User: The target is ferrous iron transport protein A from Vampirovibrio, possibly just one domain of it: MQLLQADVGKTLFIRTIADPQAATAAIRLGISSGETVVLAAKVPGGPLVLQRGNVEIALGRDICKHIEVDAE

The starting minibinder, 92 residues long, is: QLREDFPGYDKIFGFRVDSRDPDYYSELRIAIPFKNVSEDEIVKALGVPPSKYEVEELPYESSSDKLFLIRVRDIEKEEARRVIDRLIDLAQ

Where does it sit?

Expert: Its first strand pairs with the target's strand around E56 and A58, while neighboring strands and loops face the target's helical Q21, A25, R28 and L29. The structures and binding effects here are all computed, so however plausible, they remain unmeasured.

User: Round one is R16→T + E56→D. Binder R16 packs against target L29, V55 and I57, near the like-charged R52, and binder E56 forms a salt bridge with target R28. Would the pair hurt binding?

Expert: No, likely no real effect, so the start remains the baseline. T16 touches I57 and hydrogen-bonds to L29's backbone, and D56 keeps the bridge. Less repulsion may offset less packing.

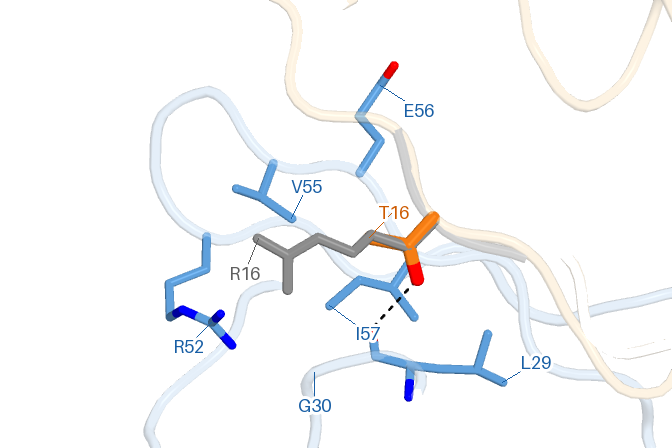
R16→T near target L29, R52, V55 and I57, with the old side chain gray, the new one orange and the target's residues blue. Throughout, dashed lines are the polar contacts of just the one model drawn; only those that persist from model to model count as bonds in the text.

User: Binder F13 rests on target A25 and I63 and pairs its backbone with G60. Is F13→M an upgrade?

Expert: Yes, a predicted upgrade, and the new baseline. M13 gives up A25 but keeps I63 and the backbone bond. Flexible methionine may fit here more comfortably than a rigid ring.

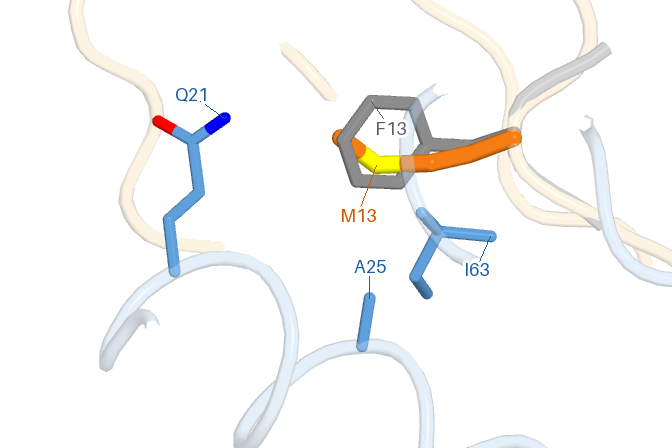
F13→M beside target Q21, A25 and I63.

User: Binder R16 lies across target L29, V55 and I57, bonding to L29's backbone, and binder Y60 leans on target Q21. Is binding enhanced by R16→Q + Y60→S?

Expert: No, it's predicted to be greatly diminished. Q16 keeps the packing and bond, but S60 hardly reaches Q21, and binder E61 loses its backbone bond to that residue. A looser hold on Q21 may contribute, though neither edit is isolated.

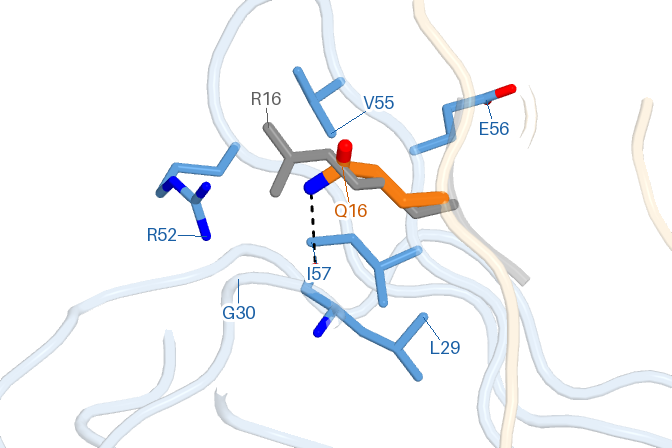
R16→Q among target L29, R52, V55 and I57.

User: Would R16→Q + E61→K hurt? Binder R16 has those same contacts, and binder E61's backbone bonds to target Q21.

Expert: Yes, it's predicted to hurt. Yet Q16 packs as before, and K61 keeps the bond and adds a salt bridge to target D19. The contacts don't explain the loss, although glutamine at 16 is common to both setbacks.

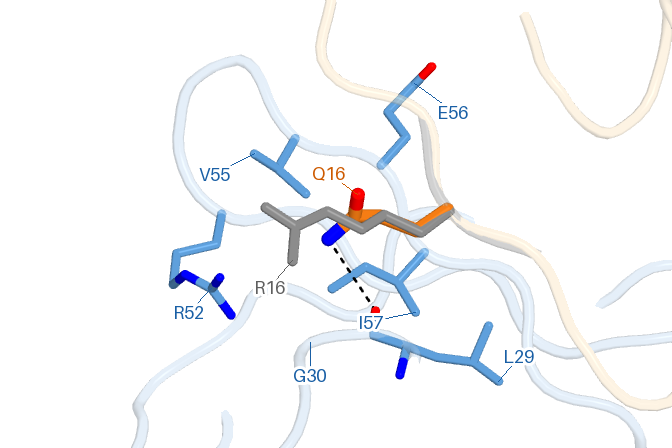
R16→Q with target L29, V55 and I57.

User: Binder A31 touches target L29, and binder E61 still has its bond to Q21. Is A31→I + E61→Q an upgrade over the baseline?

Expert: Yes, it's modelled as an upgrade, and both edits carry forward. I31 reaches A25 as well as L29, and Q61 keeps the bond, while binder L58 leaves target R28. Fuller hydrophobic cover of the helix could help, as could removing an acid near target D19.

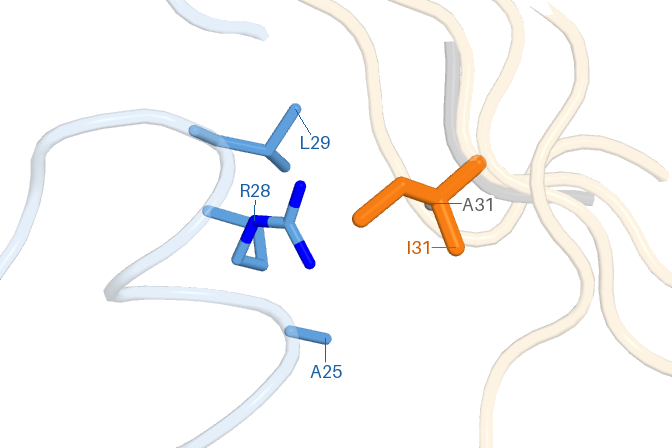
A31→I facing target A25, R28 and L29.

User: Binder D10 only grazes target G45. Is binding enhanced by D10→N?

Expert: No, it's essentially unaltered in the prediction, and the baseline stays. N10 makes no lasting contact, so this loop charge probably matters little.

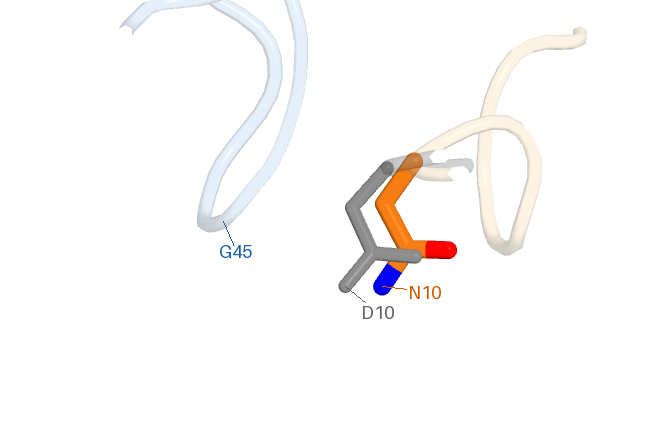
D10→N near target G45.

User: Binder G8 brushes target V43, and binder R29 hydrogen-bonds to the backbone of target R28. Would G8→H + R29→E hurt?

Expert: Yes, it's expected to hurt. H8 gains a bond to target P44's backbone, but E29 scarcely meets R28 or L29. Glutamate cannot donate a hydrogen bond as arginine does, which may outweigh the gain.

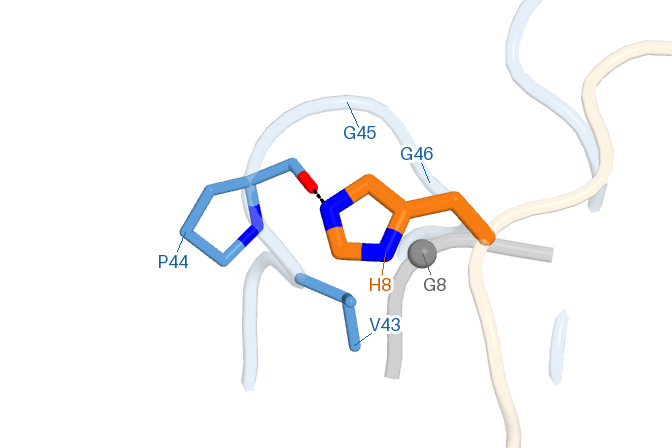
G8→H beside target V43, P44 and G45.

User: Is K11→P + S19→R an upgrade? Binder K11 has no regular target contact, and binder S19 pairs its backbone with target N54.

Expert: Yes, a computed upgrade, and this becomes the baseline. R19 keeps the pairing and adds a salt bridge to target E56. Binder R3 and Q61 now pack against target V43 and Q21 respectively, while binder R20 leaves N54. The bridge is a plausible cause, but P11, though also off the target, might stiffen its loop.

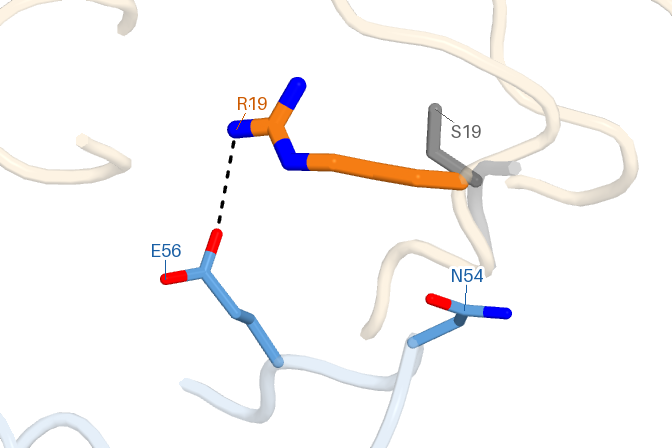
S19→R with target N54 and E56.

User: Binder Q61 both packs against and bonds to target Q21, whereas binder L67 has no settled contact. Is binding enhanced by Q61→K + L67→E?

Expert: No, the model has it diminished. K61 only skims Q21, and E67 finds no steady partner. Binder L2, R3 and Y9 also lose target V49, V43 and P47, respectively. The interface seems to loosen broadly, and either edit could be responsible.

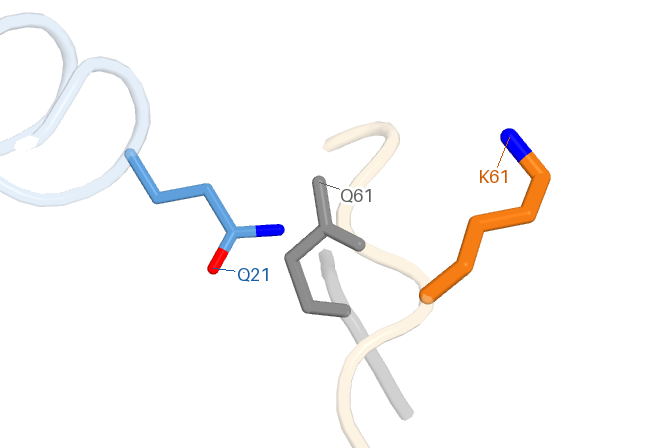
Q61→K beside target Q21.

User: Binder Y9 rests on target P47, and binder G14 lightly touches target L29, A58 and L59. Would Y9→I + G14→I hurt?

Expert: Yes, it's predicted to hurt badly. The binder has no reliable placement, so there are no new contacts to read. Isoleucine at 14 may crowd the paired strands, though losing the tyrosine could also matter.

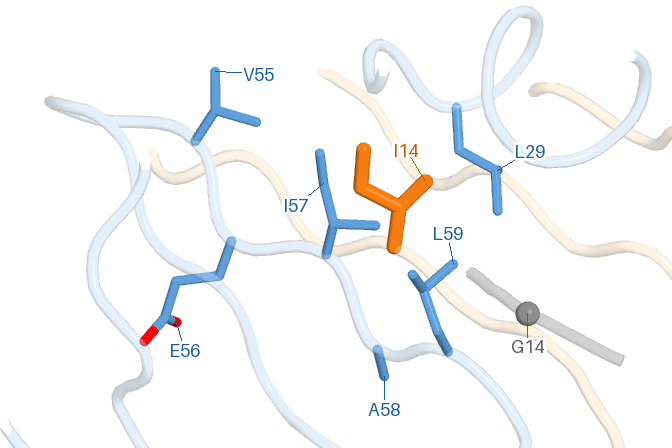
G14→I laid onto the earlier design's pose, near target L29, A58 and L59.

User: Binder Y60 sits against target Q21, and binder L69 against target R28. Is Y60→S + L69→H an upgrade?

Expert: No, it's a predicted sideways move and isn't kept. S60 mostly leaves Q21, but H69 still meets R28. Binder L58 gains target T24 and R28, binder Q61 bonds to target D19, and binder R71 is no longer close to the like-charged R28. These shifts may compensate, so the tyrosine isn't always needed.

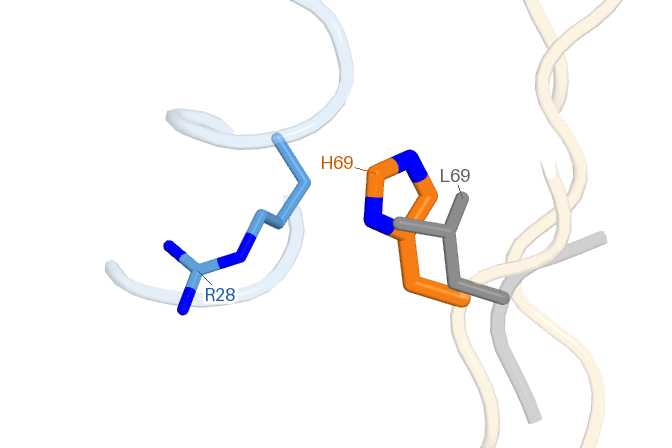
L69→H against target R28.

User: Binder D18 makes only glancing contact with target N54 and V55. Is binding enhanced by D18→E?

Expert: No, predicted binding is essentially unaltered, leaving the baseline in place. The longer E18 packs against V55, but contact at this edge apparently adds little.

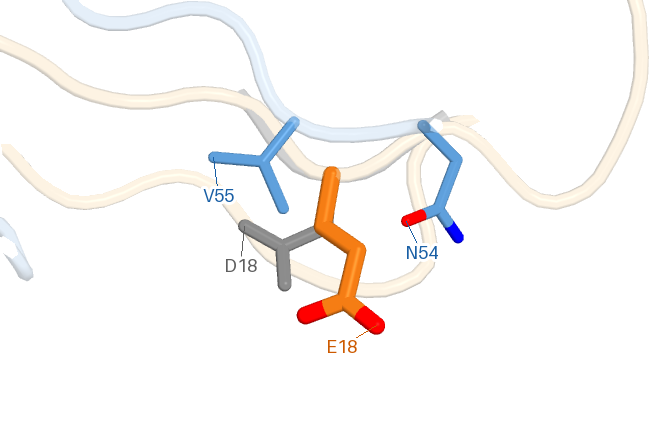
D18→E near target N54 and V55.

User: Binder F15 packs against target A58 and pairs with its backbone, while binder I31 covers target A25 and L29. Would F15→V + I31→V hurt?

Expert: No, likely no real effect, and neither is adopted. V15 keeps only the backbone bond, and V31 only L29. Binder L2 also gains a backbone bond to target E56. The lost packing seems dispensable in this combination.

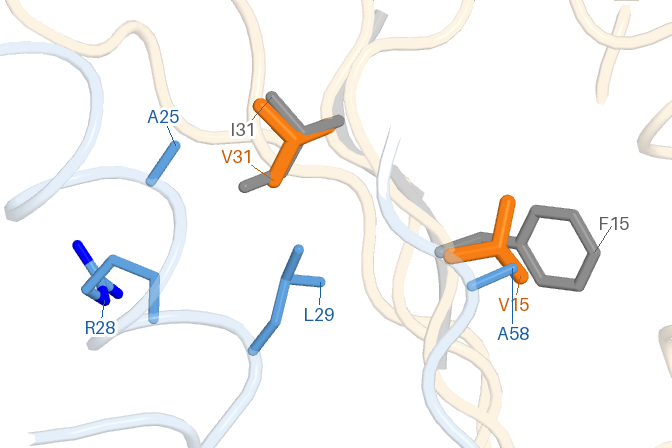
F15→V + I31→V with target A25, L29 and A58.

User: Is L67→E alone an upgrade? In the baseline, binder L67 makes no consistent target contact.

Expert: No, it's a computed downgrade. E67 hydrogen-bonds to target Q21, but binder Q61 loses its own bond there, and binder R3 leaves V43. Glutamate may unsettle the nearby loop, and it could account for the earlier Q61→K + L67→E loss.

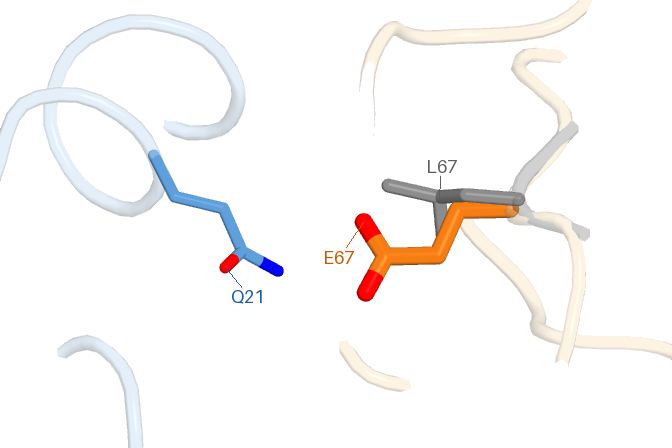
L67→E near target Q21.

User: Is binding enhanced by F15→V alone, given binder F15's packing and backbone bond with target A58?

Expert: No, it's modelled as essentially unaltered, so F15 stays. V15 again keeps the bond without the packing, suggesting that the backbone matters more here than the ring.

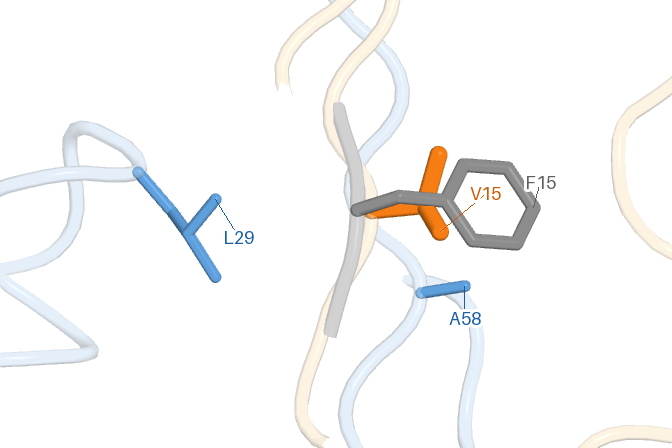
F15→V beside target L29 and A58.

User: Would G14→A hurt? Binder G14 has just those faint contacts with target L29, A58 and L59.

Expert: Yes, the predicted damage is large. A14 presses against L29, the binder shifts, and its L2, R3 and Y9 lose target V49, V43 and P47. Even a methyl group appears too big here, which fits the result with isoleucine.

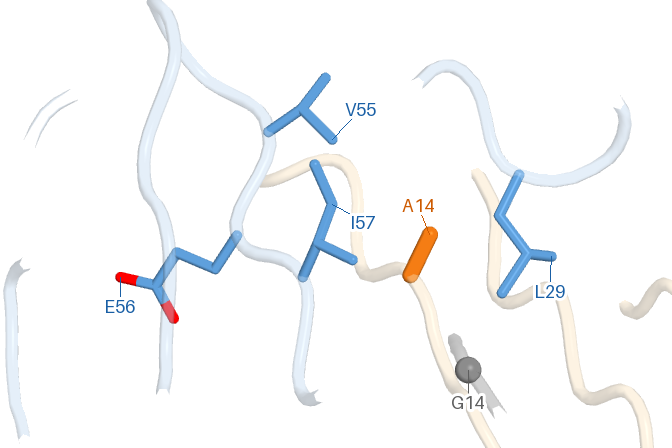
G14→A near target L29 and I57, with the old binder laid onto the new pose.

User: Binder V17 pairs its backbone with target E56. Is V17→K an upgrade?

Expert: No, it's a severe predicted downgrade. The binder moves, the pairing is lost, and K17 merely brushes target N54. Binder L2 loses V49 and E56, and binder F15 its packing on A58. Strand-favoring valine probably supports this segment in a way that long, charged lysine cannot.

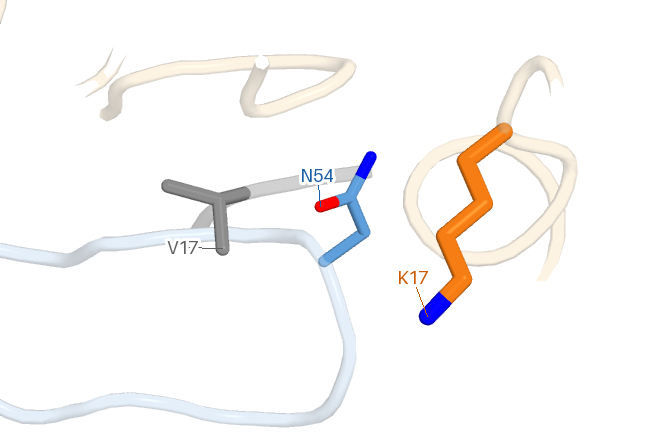
V17→K near target N54, with the old binder laid onto the new pose.

User: Binder R29 donates that hydrogen bond to target R28's backbone. Is binding enhanced by R29→L?

Expert: No, it's expected to be diminished. The new leucine hardly contacts target R28 or L29, so it seems to surrender the bond without useful packing in return.

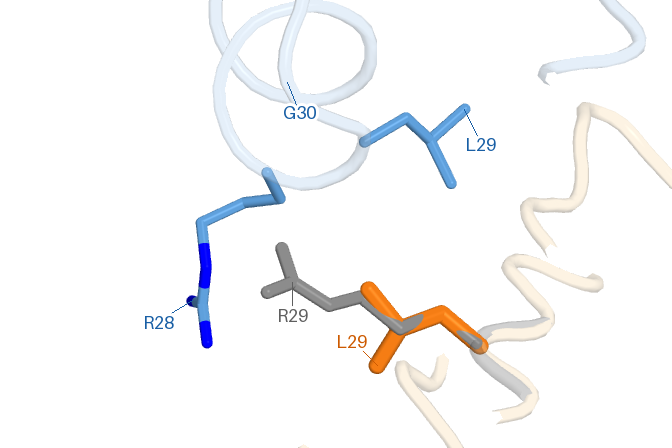
R29→L beside target R28, L29 and G30.

User: Would R29→F hurt, starting from the same arginine and its bond to target R28?

Expert: Yes, it's predicted to hurt. F29 also just grazes target R28 and L29. Glutamate, leucine and phenylalanine all lack a side-chain hydrogen-bond donor, the likely common problem.

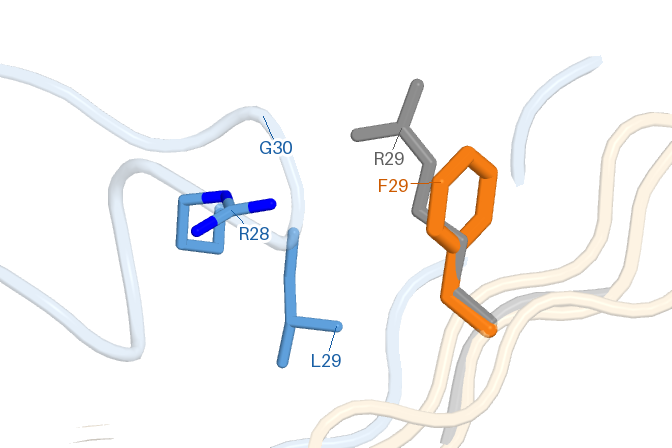
R29→F beside target R28, L29 and G30.

User: Which design comes out best overall?

Expert: The one carrying K11→P + F13→M + S19→R + A31→I + E61→Q, which has a confidently modelled interface and is predicted to bind far better than the start: QLREDFPGYDPIMGFRVDRRDPDYYSELRIIIPFKNVSEDEIVKALGVPPSKYEVEELPYQSSSDKLFLIRVRDIEKEEARRVIDRLIDLAQ

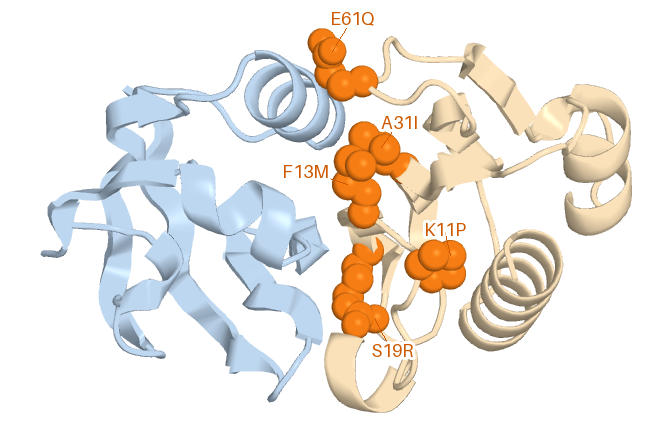
The final complex, with the target pale blue, the binder pale orange and side chains that differ from the start as orange spheres.

User: What does this target want from a binder?

Expert: The predictions favor a strand whose positions 13, 15, 17 and 19 pair with the backbone of target G60, A58, E56 and N54. Along it, they favor flexible, hydrophobic methionine at 13, glycine at 14 and valine at 17, while 15 accepts phenylalanine or valine. Arginine at 19, opposite target E56, looks useful, though it only appears alongside P11.

At the target's helix, they favor arginine at binder 29 to bond with R28's backbone. The best design also has a branched hydrophobic residue at 31 over L29, an acid at 56 facing R28, and glutamine at 61 holding Q21, though none is tested alone.

They argue against added bulk at binder 14, lysine at 17, acidic or hydrophobic replacements at 29, glutamate at 67 and, less certainly, glutamine at 16. A new contact appears to be worth little if it disturbs the strand pairing or displaces an existing bond.